Side chains at the interface of a minibinder and trigger factor

The starting design is a helical minibinder of 80 residues that lays its first and third helices against the target, the FKBP-type PPIase domain of trigger factor from Opitutus terrae. Every structure and binding outcome described here is a computed prediction, not a measurement.

Target sequence: GDYVKLAYEGKIDGKPIAEIAPDKQIYSKVPQTWEEVEGANEGVIPGLGKQLAGLKVGDKKDVEIDFPADFAAVPELAGKKAVYAAEVLEVRERVLP

Starting design: SPEAEELAEMGIIILLNRIVKLAQKKKLTIRQIKRIIRAAKRVLRENGHLFSEEARVWIRDVISALKDIVKSRKKKRAKQ

A model of the two together, with the target as the first chain:
């Protein structure tokens, strides 16, 4: 699928994940990353990329995701429902030669 | 060119995203994860000047996440 450059911040029950799981920045607040949209592969945040389909540069969306129950590396997130505030910074169409 | 540099940066970020997912799903061994951590640190040291600051921050955050996974697996082994 296409690729999206985005910023995101995760919250659980309105509380920033940075306060819930300190020093787990990749799950907390990320100023810029890339995700593949509509692809079979998931990135670090489960289900986030799938929900970015159709968005354009400048769009903002609150994306609900469910962390799996088996998330031993960050037990504070295991089994939790989170809302990720995502902002689209760039969109790149997948172009093959 | 600037376009080629951005495509390379995007590619590395997407690859590291998938590596973290594989590590989370226990599809990589501790040894494989440690090898990837060393490689990512080397990329930052030797080629970091070619990336945006935001990409460098992301790569550091990936390294931290991979270290957490290694730590988690060592904790499970100690409990058993």
């Amino acid at each position: 699928g296409d690729y999206v450059k985005l910023a995101y911040e995760g919250k659980i029950d309105g509380k920033p994940i940075a306060e819930i799981a300190p020093d787990k920045q990749i799950y907390s607040k990320v100023p810029q990353t890339w995700e593949e949209v509509e692809g079979a592969n998931e990135g670090v945040i489960p289900g986030l990329g799938k929900q970015l389909a159709g968005l354009k540069v400048g769009d903002k969306k609150d994306v609900e995701i469910d962390f799996p129950a088996d998330f031993a590396a960050v037990p504070e997130l295991a089994g939790k429902k989170a809302v990720y505030a995502a902002e689209v910074l760039e969109v790149r169409e997948r172009v093959l030669p | 060119s600037p376009e080629a540099e951005e495509l390379a940066e995007m590619g590395i970020i997407i690859l590291l995203n998938r590596i973290v997912k594989l590590a989370q799903k226990k599809k990589l061994t501790i040894r494989q994860i440690k090898r990837i951590i060393r490689a990512a640190k080397r990329v930052l040291r030797e080629n970091g000047h070619l990336f945006s600051e935001e990409a460098r921050v992301w790569i550091r955050d990936v390294i931290s996440a991979l270290k957490d996974i290694v730590k988690s697996r060592k904790k499970k082994r100690a409990k058993q």

Helix 1 crosses the target's strands at Tyr3 and Trp34 and continues past the loop containing Val44. Helix 3 covers the target's Ile26 and reaches another loop at Ala73. Each trial swaps one or more binder residues in the best design so far and is compared with that design.

Trial 1 is W58L. The binder's Trp58 lies against target Tyr8, Ile26, Val30, Thr33 and Val44. The swap is predicted to weaken binding and is dropped. Leucine reaches only Ile26, and helix 1 loses contacts with target Trp34. A flat aromatic ring may suit this site better than a branched side chain.

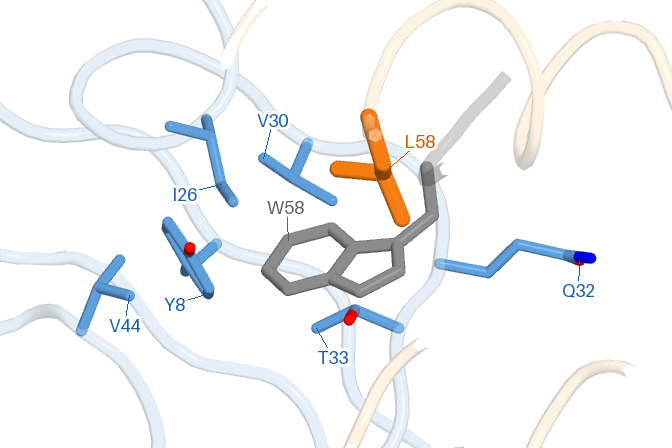
W58L, with the old side chain in gray, the new one in orange, and target residues including Ile26, Val30 and Val44 in blue. Throughout, dashed lines are the polar contacts of just the one model drawn; some don't hold up in repeat predictions, and the text doesn't count them.

Trial 2, S72A, replaces a serine that hydrogen-bonds to the backbone of target Ala72 and touches Ala73. Computed binding goes up, and the swap is kept. The new alanine rests against both target alanines, while binder Asn17 gains hydrogen bonds to target Glu35 and the Val44 backbone. A small nonpolar group probably fits this loop better than a hydroxyl.

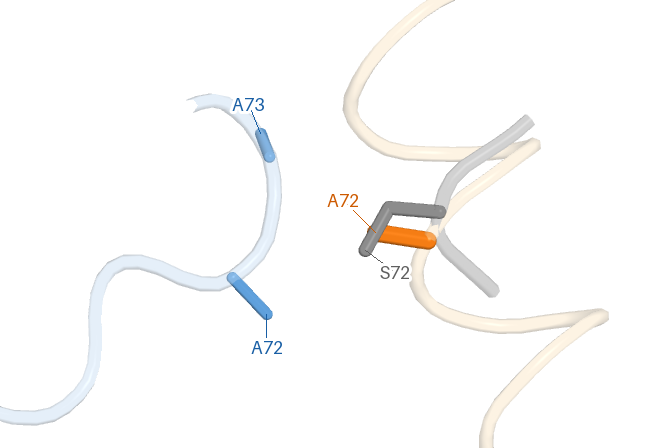
S72A beside target Ala72 and Ala73.

Trial 3 makes I69M, where the binder's isoleucine touches target Ala73. The variant ranks lower. Methionine still meets Ala73, but the salt bridge from binder Lys26 to target Asp70 disappears. The stiffer isoleucine may help hold the binder against this loop.

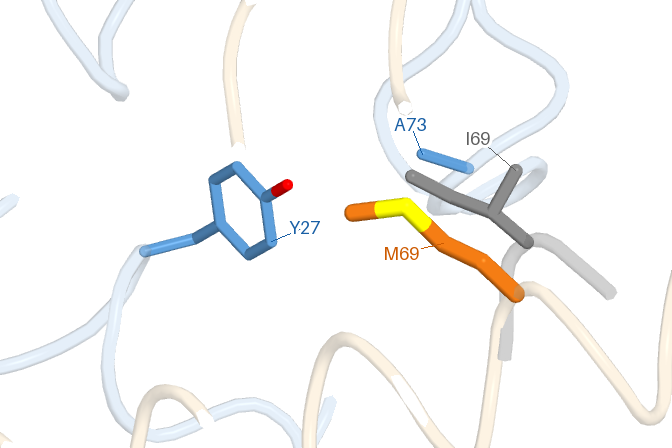
I69M with target Tyr27 and Ala73.

Trial 4 is I14L, at a helix 1 position facing target Tyr3 and Trp34. It comes out ahead in the prediction and is carried forward with S72A. Leucine retains both aromatic neighbours and also reaches target Glu35. Moving the branch point outward seems to improve the fit without adding bulk.

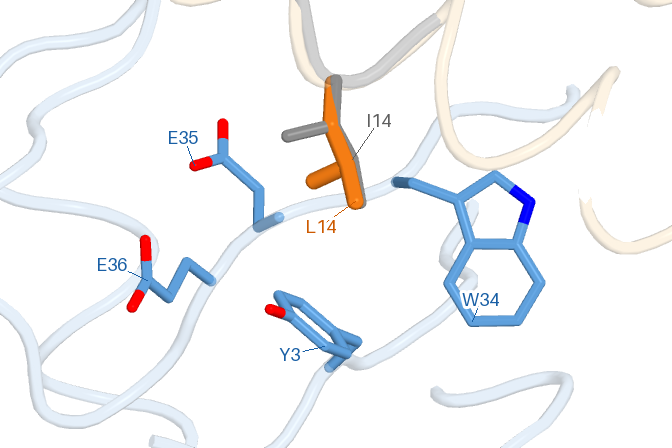
I14L with target Tyr3, Trp34 and Glu35.

Trial 5 combines I13Y/N17L/V62R. Binder Ile13 touches target Thr33 and Trp34, Asn17 hydrogen-bonds to target Glu35 and the backbone of Trp34 and Val44, and Val62 grazes target Ile26. The result is a far poorer predicted binder, with no reliable placement on the target. Lost hydrogen bonds or crowding could be responsible, but the swaps cannot be judged separately.

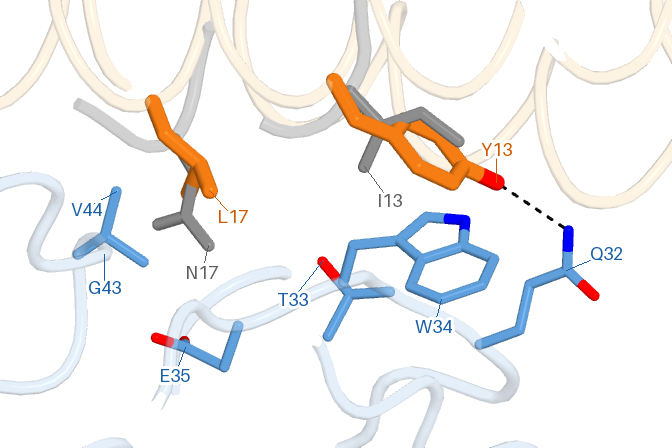
N17L and I13Y near target Thr33, Trp34, Glu35 and Val44.

Trial 6, M10Y, alters a methionine lying among target Tyr3, Trp34 and Arg92. Computed binding goes down sharply. Tyrosine keeps these neighbours and adds hydrogen bonds to target Glu90 and Arg92, while helix 1 loses contacts at target Thr33 and Gly43. Perhaps the rigid ring fits less easily than flexible methionine. Extra hydrogen bonds do not guarantee a gain.

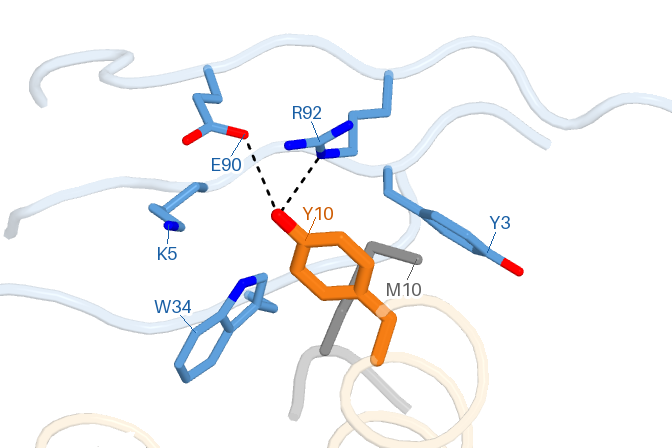
M10Y among target Tyr3, Trp34, Glu90 and Arg92.

Trial 7 is R18K. The binder's Arg18 leans on target Asn41 and hydrogen-bonds to it. This variant comes out behind in the prediction. Lysine loses Asn41 and only brushes target Glu42. Since the charge is unchanged, contact with Asn41 may matter more than a positive charge.

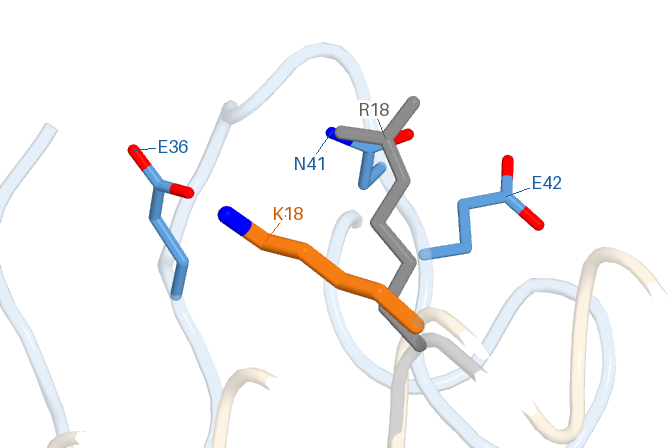
R18K near target Asn41 and Glu42.

Trial 8 brings together M10D/N17D/D61L. Binder Met10 covers target Tyr3, Trp34 and Arg92, Asn17 bonds to the target backbone, and Asp61 touches target Ile26. The design ranks far lower, and its bound arrangement is too uncertain to interpret. Burying new carboxylates along helix 1 is plausibly costly, although no single swap can be blamed.

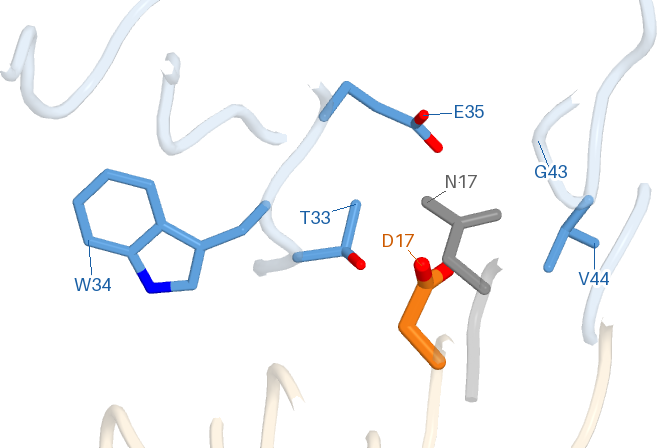
N17D with target Trp34, Glu35 and Val44.

Trial 9 applies W58I/I69Y/A72M along helix 3. Trp58 contacts target Ile26, Val30, Thr33 and Val44, while binder Ile69 and Ala72 meet the target's Ala73 loop. Together the swaps are predicted to weaken binding greatly. Ile58 keeps only Val30, whereas Tyr69 and Met72 stay on the loop, with methionine extending to target Pro75. Losing the ring at 58 may contribute, as in trial 1, but so may the added bulk.

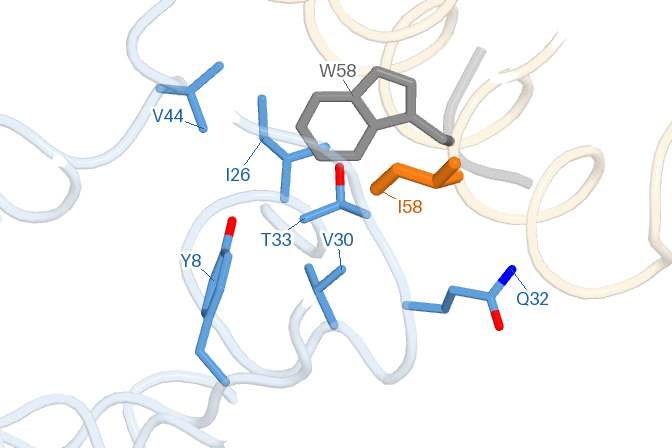
W58I with target Ile26, Val30, Thr33 and Val44.

Trial 10 is Q24I. Binder Gln24 hydrogen-bonds to target Tyr27 and the Val44 backbone, and lies against Phe71. Computed binding goes down. Isoleucine preserves the Phe71 contact, but its side chain cannot form hydrogen bonds, which likely accounts for the loss.

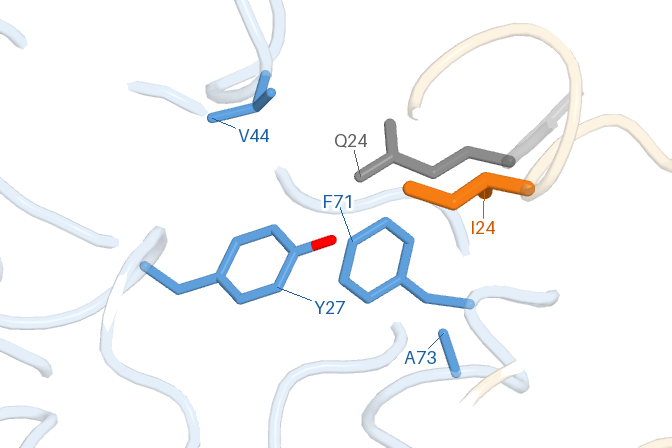
Q24I with target Tyr27, Val44 and Phe71.

Trial 11, N17W, replaces the asparagine that bonds to target Trp34, Glu35 and Val44 and touches Gly43. The variant falls far behind in the prediction. Tryptophan settles against target Ile26, Tyr27 and Val44, the binder shifts, and its Ile13 leaves target Thr33 and Trp34. The site appears to need a compact side chain that can pair with backbone groups.

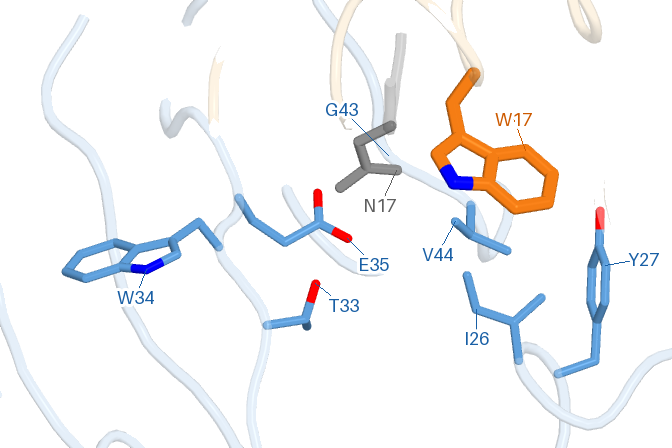
N17W among target Ile26, Tyr27, Trp34 and Val44.

Trial 12 makes W58D, at the tryptophan covering target Ile26, Val30, Thr33 and Val44. It ranks much lower. Aspartate hydrogen-bonds to Thr33 but gives up the other contacts. A short, charged side chain is probably a poor match for this largely nonpolar patch.

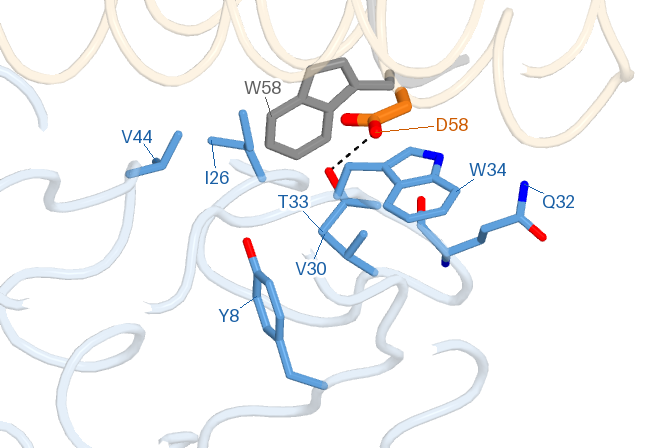
W58D with target Ile26, Val30, Thr33 and Val44.

Trial 13 is E9D/K26G/D68N. Binder Glu9 has no lasting target contact, Lys26 forms a salt bridge with target Asp70, and Asp68 forms one with target Lys24. Computed binding is about the same, and the swaps are not kept. Both bridges vanish, but Asn68 bonds to the backbone of target Ala73 and binder Glu6 pairs with target Lys5. Either the lost bridges contribute little or the gains offset them.

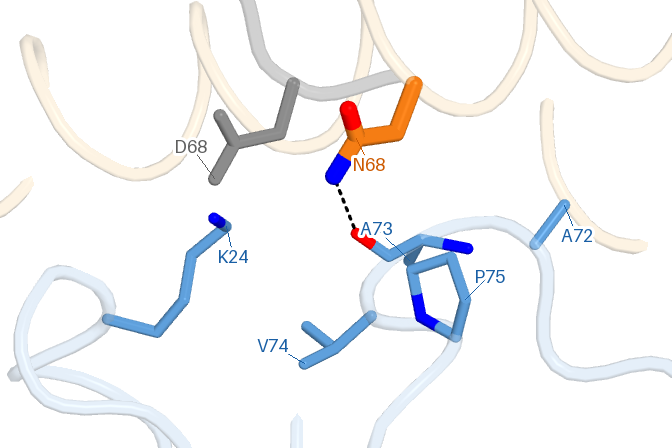
D68N near target Lys24 and Ala73.

Trial 14, L7Y, changes a leucine that only skims target Arg92. The variant is a poorer predicted binder. Tyrosine makes glancing contact with target Arg92 and Val95, and binder Met10 loses touch with Arg92. The ring may disturb its neighbours, though the contacts offer no clear explanation.

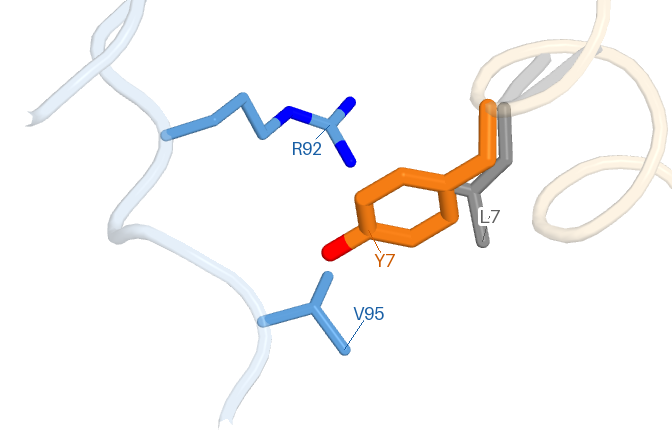
L7Y beside target Arg92 and Val95.

Trial 15 combines E9D/K21S/W58H. Binder Glu9 lacks a regular partner, Lys21 touches target Gly43 and forms a salt bridge with Glu42, and Trp58 spans the patch around target Ile26. The set is predicted to strengthen binding, and all three swaps are kept. Asp9 grazes target Trp34, Ser21 stays against Glu42 and Gly43 without the bridge, and His58 touches only Ile26. Binder Glu6 gains target Lys5 and Trp34, and binder Asn17 bonds to target Thr33. Leucine at 58 also touched only Ile26, so histidine's ring may matter, or the other swaps may compensate. None can take the credit alone.

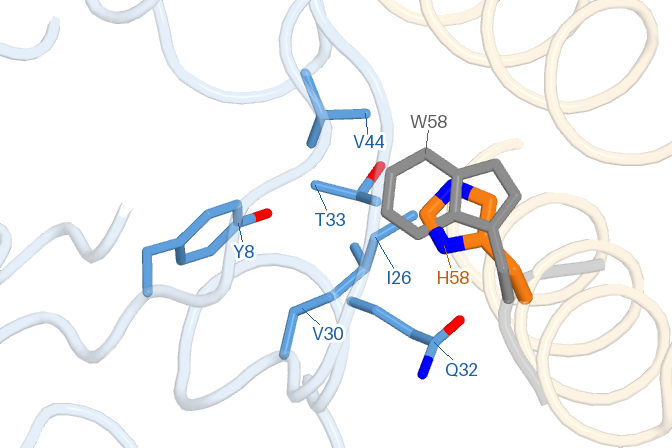
W58H with target Ile26, Val30, Thr33 and Val44.

Trial 16 is R18M, again at the arginine that hydrogen-bonds to target Asn41. The two designs rank about level, and arginine stays. Methionine lies against Asn41 without the hydrogen bond. Taken with the lysine result, this suggests that close contact with Asn41 counts for more than the bond or the charge.

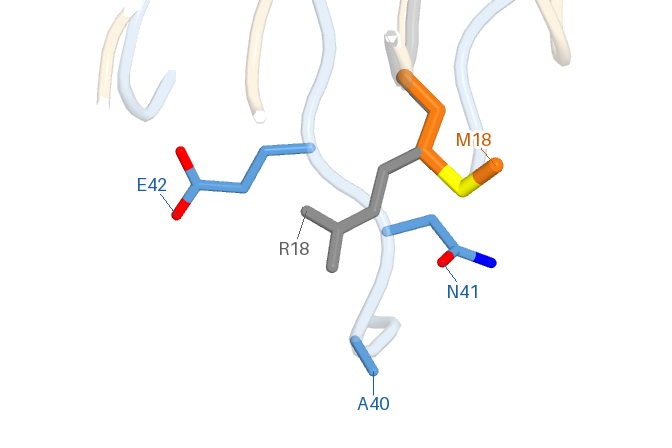
R18M near target Ala40, Asn41 and Glu42.

The best design overall comes from trial 15. It carries E9D/I14L/K21S/W58H/S72A, ranks far higher than the start, and has a confidently predicted interface.

Final design: SPEAEELADMGIILLLNRIVSLAQKKKLTIRQIKRIIRAAKRVLRENGHLFSEEARVHIRDVISALKDIVKARKKKRAKQ

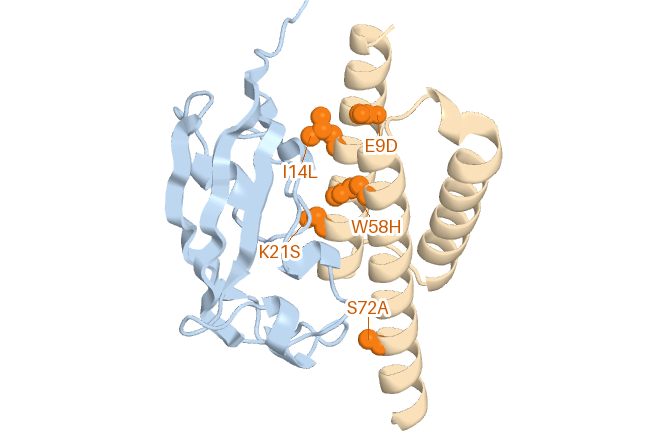
The final complex, with the target in pale blue, the binder in pale orange, and side chains that differ from the start as orange spheres.

On helix 1, the predictions favor nonpolar side chains over the target's Tyr3 and Trp34: flexible methionine at binder position 10 and leucine at 14, with Ile13 alongside. Farther along, they favor the amides Asn17 and Gln24, which hydrogen-bond to the target's backbone and side chains. Position 18 appears to need contact with target Asn41, which arginine or methionine supplies, and serine is accepted at 21 in the combination tried.

On helix 3, the predictions favor an aromatic ring at 58 beside target Ile26, either tryptophan or, with its companion swaps, histidine. Isoleucine at 69 and alanine at 72 suit the target's Ala73 loop, while the outlying salt bridges from binder positions 21, 26 and 68 look replaceable. The predictions argue against tyrosine at 7 or 10, tryptophan at 17, lysine at 18, isoleucine at 24, leucine or aspartate at 58, and methionine at 69.